# Fitting a minibinder to an Acanthamoeba EF hand protein

An arginine stands out among the leucines and other oily side chains that make up much of this binding site. The target is an EF hand domain containing protein from Acanthamoeba castellanii, and the binder is a 63-residue minibinder with three helices.

Target sequence: MATSEEEVKECFKVFDTDNDSKIAISEIGLVIRALGKAPLQKEIEAIEAEAGGDGVVDFAQFMNFYRRKFRRPQDLEKEMREAFRALDATGNGIISSADLRMLLGSLGEPLESEDVESLLRAVSVDAEGNLSYEQLVDMLSGLAK

Starting binder: MKLYKEMKKILKSDVTKRTYKKMFYLFKAAVLSVDFSDISDLIYILKSLPIFLKYEKKYKKKN

Predicted structure:
């Protein structure tokens, strides 16, 4: 447990938009995850119900929830790889840049071309236009830690 | 999807220490909330990555 109470308070303050030393009950899970814990959605829902379902909590109340032991997803990187593997019809650990572009253009607003290109520049793409999605797993996992 | 939209709003705002911390915390929470059995969650986290990297670059350039 490397996170100090001072660090926890700092994060809490970022989400205290009304600057009244309280956050919405619906934000408890968000702040717990922002601090690096990985509660299951069921655990978040139980906390929200216990806190009253609606309303706010102050920092002391938040700390009582935050200090609980939460299950972490074991092998977060493994779960990410399995999700990418479901997209990888060949099973070779690669994804084409064309397929990645198609995914980034799906669901709601497509990602702007500038942002798509910026992502593709951040990874190593080979001469055939393919990339190892392990690079994406590493970036996502590293930034979340 | 909600966290992705919030990150996009912050991307358009002035870069301050507070907004950078919020962007970082939102991205971290988004990664830790992904349901990997749901492809839409994976797509949205992939869309969020360049937004975070772009904002991080802006912050570091200014500071």
């Amino acid at each position: 447990m490397a996170t100090s109470e001072e660090e926890v308070k700092e994060c809490f303050k970022v989400f205290d938009t009304d600057n009244d030393s309280k956050i919405a009950i619906s934000e408890i899970g968000l702040v717990i995850r922002a601090l690096g814990k990985a509660p299951l959605q069921k655990e978040i829902e139980a906390i929200e119900a216990e806190a009253g379902g609606d309303g706010v909590v102050d920092f002391a109340q938040f700390m009582n929830f935050y200090r609980r032991k939460f299950r972490r997803p074991q092998d977060l990187e493994k779960e990410m790889r399995e999700a990418f593997r479901a997209l990888d019809a060949t099973g070779n650990g690669i994804i084409s840049s064309a397929d990645l572009r198609m995914l980034l253009g799906s669901l709601g607003e497509p990602l702007e071309s500038e942002d798509v290109e910026s992502l593709l520049r951040a990874v190593s793409v080979d001469a055939e236009g393919n990339l190892s999605y392990e690079q994406l797993v590493d970036m996502l996992s590293g930034l979340a830690k | 999807m909600k966290l992705y939209k919030e990150m996009k709003k912050i991307l358009k705002s002035d870069v301050t220490k507070r907004t950078y911390k919020k962007m970082f915390y939102l991205f971290k929470a988004a990664v830790l909330s992904v349901d990997f059995s749901d492809i839409s969650d994976l797509i949205y986290i992939l869309k969020s990555l360049p937004i975070f990297l772009k904002y991080e670059k802006k912050y570091k350039k200014k500071n």

All structures and binding outcomes here are in silico predictions from a model, not measurements. Each variant is compared with the reference, the best design so far.

## 1. Y4F/P50I

Problem: Y4F removes a hydroxyl from binder helix 1, and P50I replaces a proline in helix 3. What happens?

Solution: Predicted affinity is higher, and this variant becomes the reference. F4 rests against target E109, which tyrosine only grazed. I50 keeps proline's contacts with target L111, D115 and L119 and adds L104. Isoleucine plausibly suits both the helix and these leucines, though either replacement could be responsible.

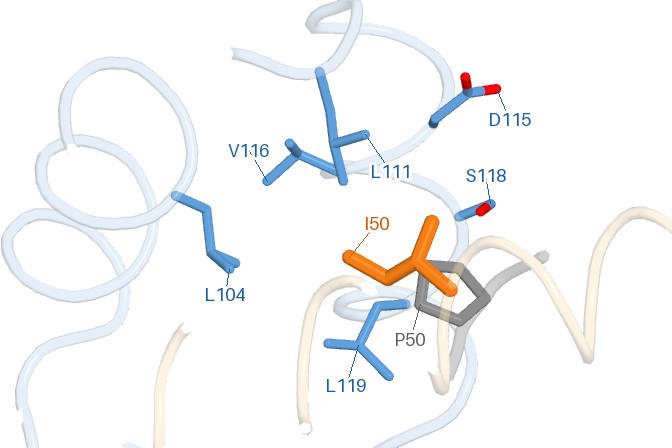
P50I near target L104, L111, D115 and L119, with the old side chain gray, the new one orange and target residues blue. Each close-up shows one of several predicted models, with close polar atoms joined by dashes; the text goes by what most predictions agree on, which may be fewer bonds.

## 2. R18K/Y55V

Problem: How does the binder respond to R18K in helix 2 with Y55V in helix 3?

Solution: The pair is predicted to be harmless, with no clear gain, so the reference stays. R18 hydrogen-bonds to the backbone of target K13, V14 and D16, whereas lysine makes no lasting contact. Neither residue at binder position 55 engages the target. Those backbone bonds appear dispensable here.

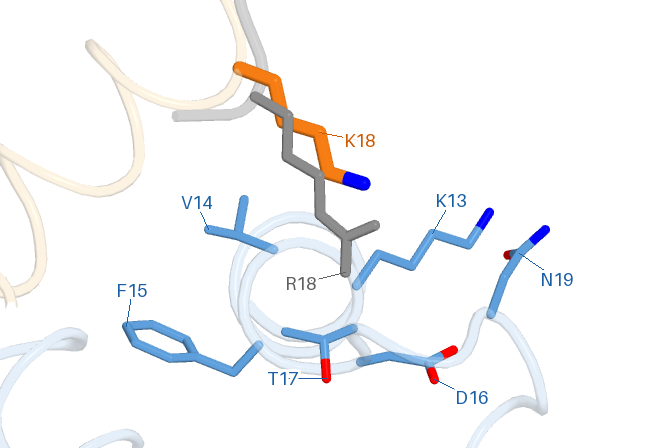
R18K beside target K13, V14 and D16.

## 3. Y25F/L53V

Problem: Y25F drops a hydroxyl from helix 2, while L53V shortens a side chain in helix 3. Does it matter?

Solution: The variant scores below the reference. F25 meets target C11, V14, F15 and A34 just as tyrosine does, and V53 loses leucine's faint touch on target L119 and M139. These small differences do not clearly explain the drop.

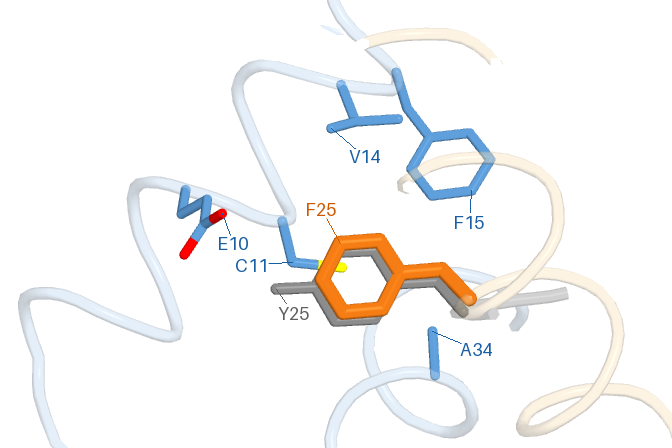
Y25F with target C11, V14, F15 and A34.

## 4. F36I/I43W

Problem: What if F36I removes a ring from the loop before helix 3, and I43W adds rings within that helix?

Solution: Predicted affinity is far lower. F36 lies against target L76, E79, M80 and A83, but isoleucine only brushes E82. W43 keeps target L103 and L107 and trades L104 for L87 and L100. The vacated loop contact, tryptophan's bulk or both may be costly.

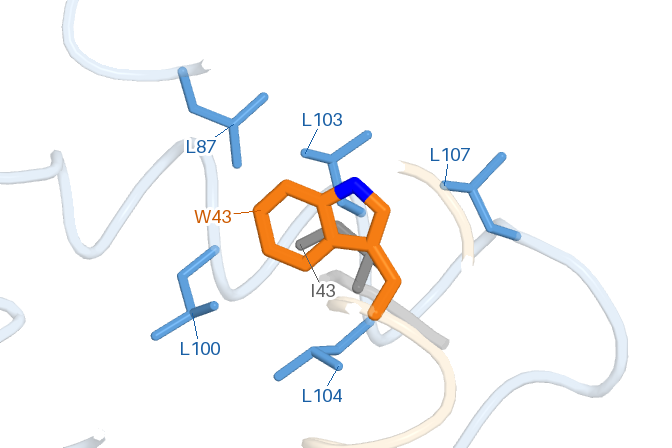
I43W among target L87, L100, L103, L104 and L107.

## 5. L3I/K47E

Problem: L3I moves a branch point in helix 1, and K47E reverses a charge in helix 3. What follows?

Solution: The variant scores about level with the reference, which stays. I3 retains target L30. Like lysine, E47 lies along target L104 and L111 and bonds to the backbone of E109, though the bond to L107 goes. Positive charge seems unnecessary at this position.

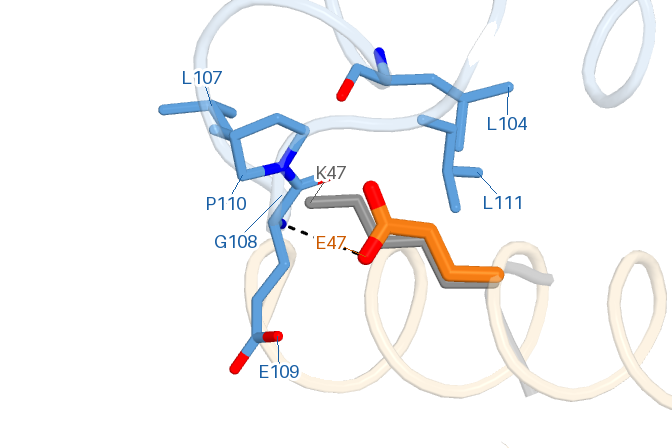
K47E beside target L104, L107, E109 and L111.

## 6. Y25M/K54H

Problem: Where does Y25M in helix 2, paired with K54H in helix 3, leave the design?

Solution: It scores far below the reference. M25 reaches the same target residues as tyrosine, although a flexible chain may fit them less snugly than a flat ring. H54 makes a hydrogen bond to target D115 where lysine made a salt bridge, probably a poorer match for that acid.

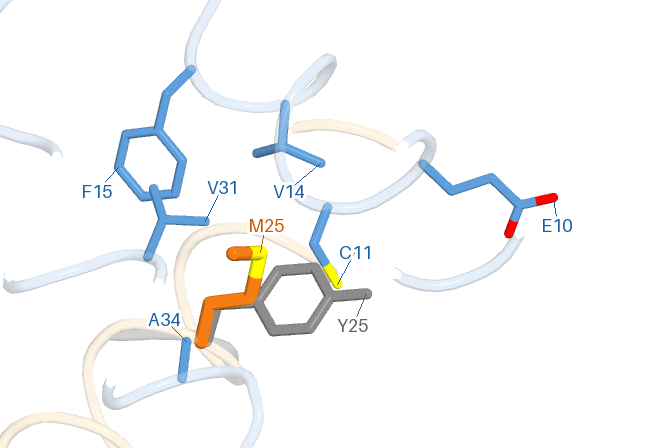
Y25M with target C11, V14, F15 and A34.

## 7. Y25S/I45V

Problem: Y25S and I45V shrink side chains in helices 2 and 3. What is the effect?

Solution: Together they are predicted to be harmful. Serine keeps only target F15, giving up C11, V14 and A34, while V45 still meets target L140. Uncovering the hydrophobic patch beneath binder Y25 is a plausible cause.

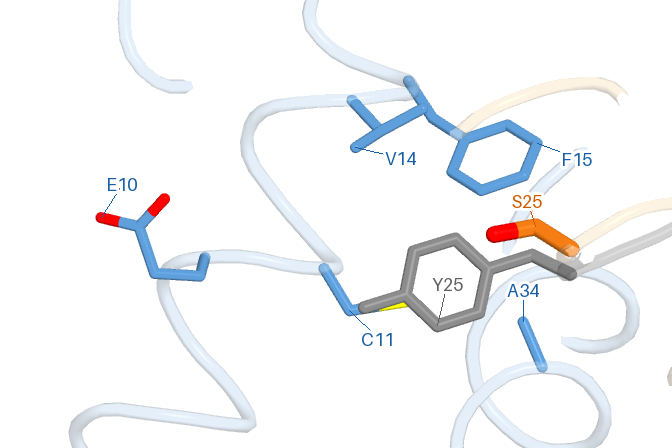
Y25S near target C11, V14, F15 and A34.

## 8. I43V/L49E

Problem: Within helix 3, I43V trims a carbon and L49E introduces an acid. How do they fare?

Solution: Predicted affinity is much lower. V43 preserves isoleucine's contacts with target L103, L104 and L107. Where leucine met target L140, E49 now presses a carboxylate against M139 and L140. Pulling a charge out of water into oily surroundings is the likelier penalty.

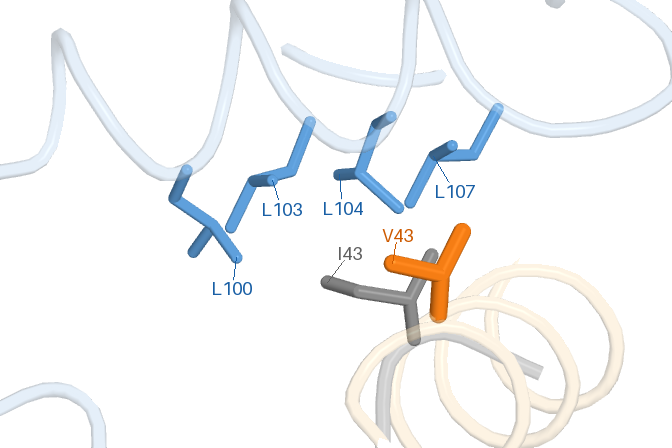
I43V with target L103, L104 and L107.

## 9. R18K/F52H

Problem: What happens when R18K accompanies F52H, a more polar ring in helix 3?

Solution: This variant scores below the reference. K18 again loses the bonds to the target backbone, and H52 takes over phenylalanine's contact with target L143. Since R18K was tolerated in variant 2, suspicion falls on histidine as a poorer partner for leucine.

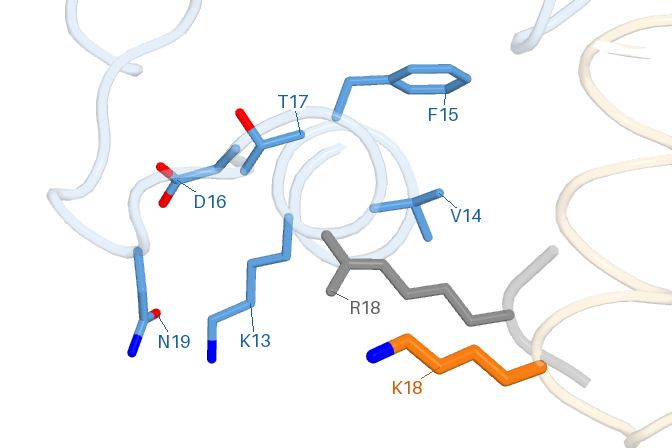
R18K near target K13, V14 and D16.

## 10. K28E/S33D

Problem: K28E and S33D put acids into helix 2. How does the prediction respond?

Solution: The pair is predicted to be very harmful. K28 fits against target A34 and A144 and bonds to the A34 backbone, but glutamate only skims that area. Binder D33 adds a salt bridge to serine's contact with target R33. The bridge may not repay the lost fit or the cost of stripping water from an acid.

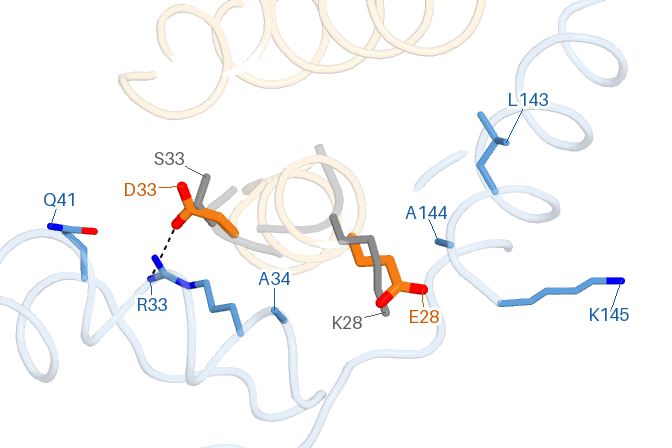
K28E/S33D with target R33, A34, A144 and K145.

## 11. F4Y/Y25M

Problem: What comes of restoring tyrosine in helix 1 with F4Y, alongside Y25M?

Solution: Predicted affinity is lower. Y4 retreats to a light touch on target E109. M25 again keeps tyrosine's partners, but binder K22 loses target F15, and binder R18 loses its bonds to target K13 and D16. Helix 2 may sit differently without the ring.

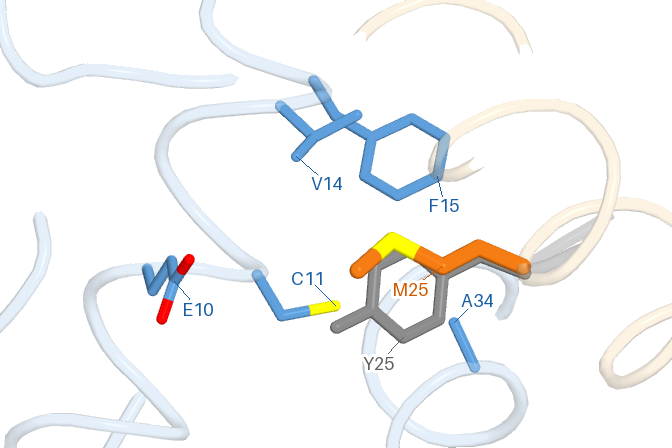
Y25M beside target C11, V14, F15 and A34.

## 12. R18Q/I43M

Problem: R18Q removes a charge from helix 2, and I43M unbranches a side chain in helix 3. What results?

Solution: The design scores below the reference. Q18 forms none of arginine's bonds to the target. M43 adds target L100 to isoleucine's partners, yet binder I50 loses target L104. Reaching more residues need not mean fitting better, and the cause remains unresolved.

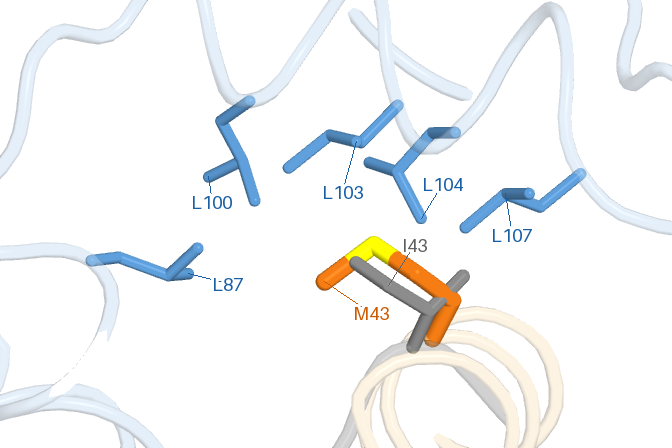
I43M among target L100, L103, L104 and L107.

## 13. R18N/K21R

Problem: What do R18N and K21R, roughly a turn apart in helix 2, do together?

Solution: They are predicted to be harmful. N18 gives up the bonds to the target backbone, while R21 reproduces lysine's salt bridge with target E10 and contact with V14. Lysine lost those same bonds harmlessly in variant 2, so contacts alone do not explain this.

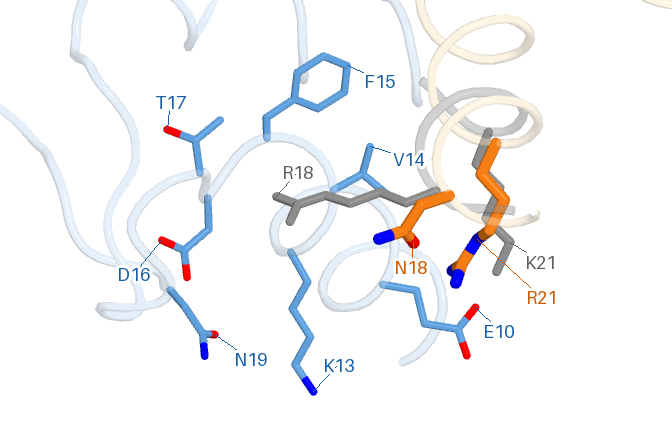
R18N/K21R with target E10, K13, V14 and D16.

## 14. R18F/K28Y

Problem: R18F and K28Y exchange positive charges in helix 2 for aromatic rings. How does that score?

Solution: It scores far below the reference. F18 leans on target V14 in place of arginine's hydrogen bonds. Y28 adds target G36 and shifts lysine's backbone bond from A34 to A144, while binder F27 loses target L140. The rings may disturb the helix's seating, or the charges may be missed.

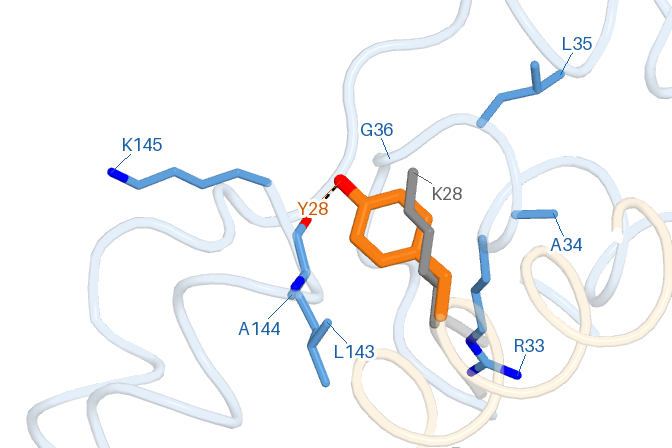
K28Y near target A34, G36 and A144.

## 15. A29S/F36R

Problem: What is the effect of A29S in helix 2 with F36R in the following loop?

Solution: Predicted affinity is lower. S29 keeps alanine's contact with target R33, adds A34 and bonds to the L30 backbone. Binder R36, however, makes no stable contact, abandoning phenylalanine's patch around target M80. As in variant 4, losing that ring may matter.

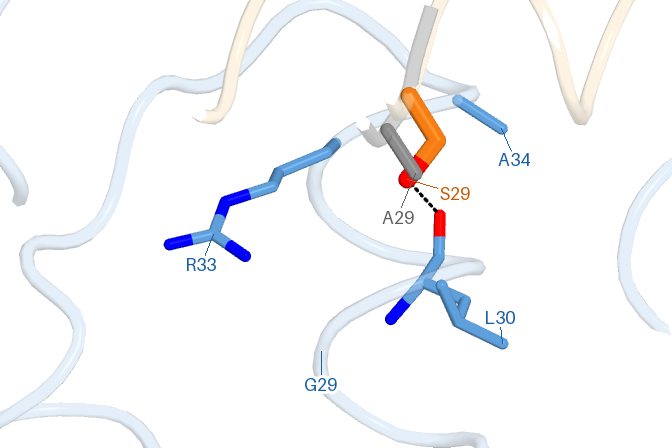
A29S with target L30, R33 and A34.

## 16. Y25V/I50H

Problem: Y25V puts a small branched residue in helix 2, and I50H a polar ring in helix 3. What follows?

Solution: The combination is predicted to be very harmful. Of tyrosine's partners, V25 retains only target F15. H50 stays near target L111, D115 and L119 but loses L104. Both replacements probably weaken hydrophobic packing.

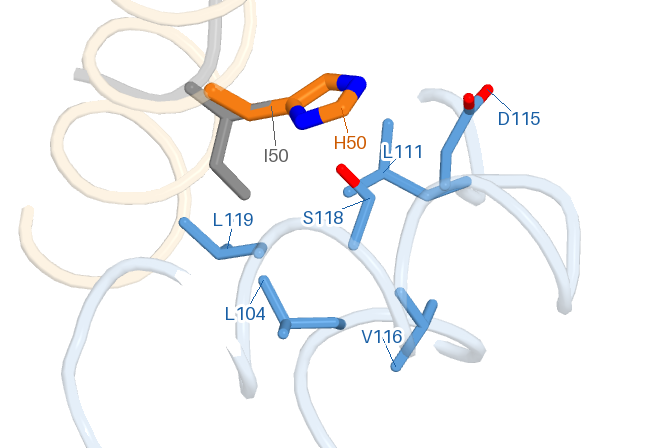
I50H beside target L104, L111, D115 and L119.

## 17. F24I/A29E

Problem: How does helix 2 respond to F24I and A29E?

Solution: Predicted affinity is far lower. I24 loses phenylalanine's slight contact with target L143. E29 forms a salt bridge with target R33, which alanine simply touched, and also meets L30. A large acid may fit poorly here, although F24I could contribute.

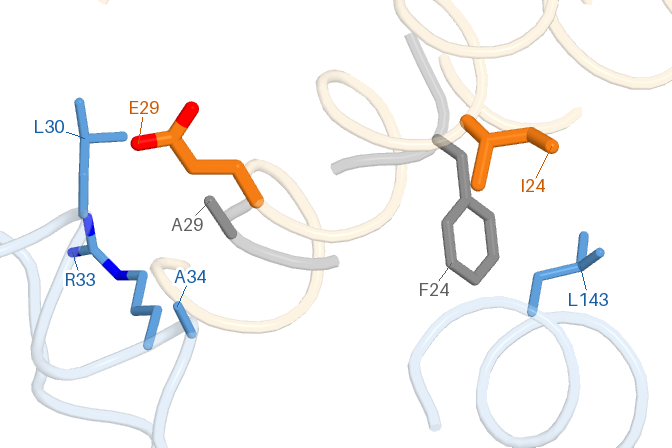
F24I/A29E with target L30, R33, A34 and L143.

## 18. L3Y/Y55V

Problem: L3Y adds a tyrosine to helix 1, while Y55V takes one from helix 3. What changes?

Solution: The variant scores above the reference and replaces it. Y3 keeps leucine's contact with target L30 and adds a hydrogen bond to target R33. Binder position 55 again stays clear of the target. Tyrosine's pairing of an oily ring with a polar tip is the likely benefit, though no variant isolates it.

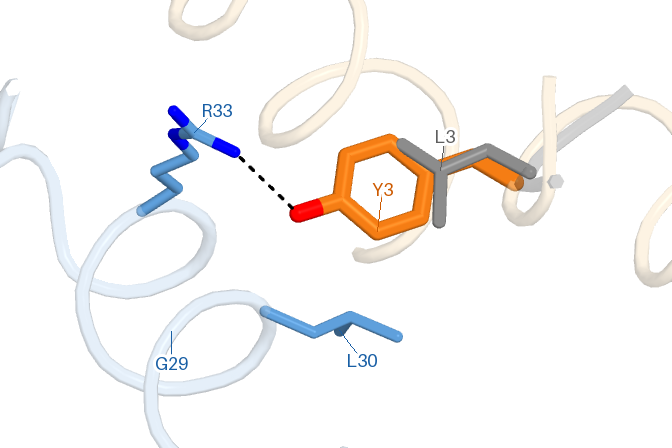
L3Y beside target L30 and R33.

## 19. F4L/K21Q

Problem: What happens with F4L in helix 1 and K21Q in helix 2?

Solution: Predicted affinity is essentially unchanged, and the reference stays. L4 loses what is now only a faint contact with target E109. Q21 keeps target V14 but gives up the salt bridge to E10. Neither lost interaction appears essential.

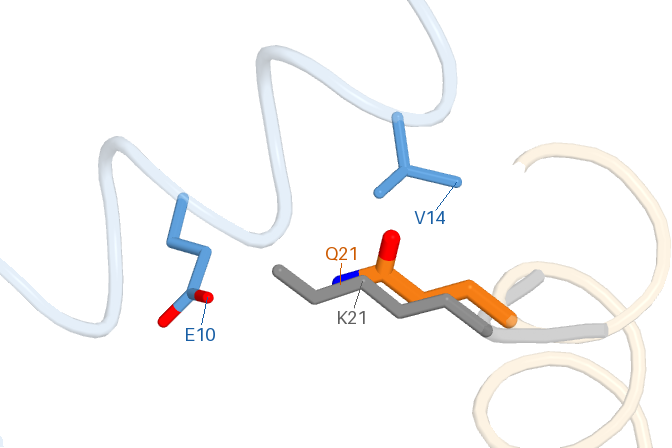
K21Q with target E10 and V14.

## What this target wants

The best design overall is variant 18, which carries L3Y/Y4F/P50I/Y55V. It scores far above the start, and its interface is predicted with confidence.

Final binder: MKYFKEMKKILKSDVTKRTYKKMFYLFKAAVLSVDFSDISDLIYILKSLIIFLKVEKKYKKKN

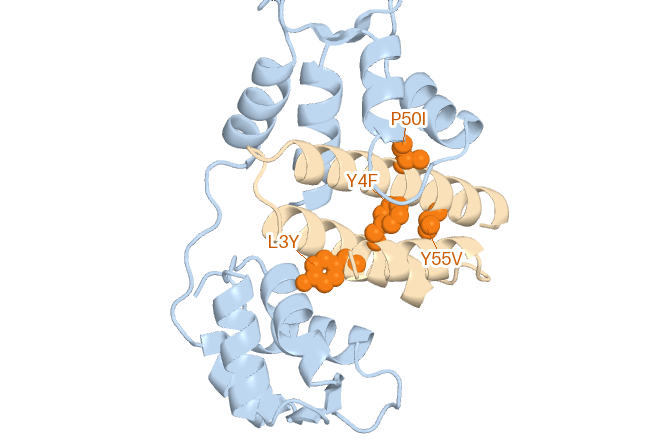
The final complex, with the target pale blue, the binder pale orange and side chains that differ from the start as orange spheres.

Because replacements came in pairs, preferences at single positions are inferences. The predictions favor a hydrophobic face on binder helix 3: I43 against target L103 and L107, L49 against M139 and L140, I50 against L119, and F52 against L143. They also favor binder Y25 over target C11, V14, F15 and A34, and a phenylalanine at binder position 36 near target M80.

Among polar contacts, they favor binder K28 beside target A34 and A144, K54 paired with target D115, and arginine or lysine at binder position 18. Binder positions 4, 21, 47 and 55 look more forgiving.

Around target R33, the predictions favor a small residue at binder position 29 and a neutral hydrogen bond from Y3. They argue against shrinking Y25, putting charged or polar groups on the hydrophobic face, and adding acids at binder positions 29 or 33, even where these form a salt bridge with the arginine.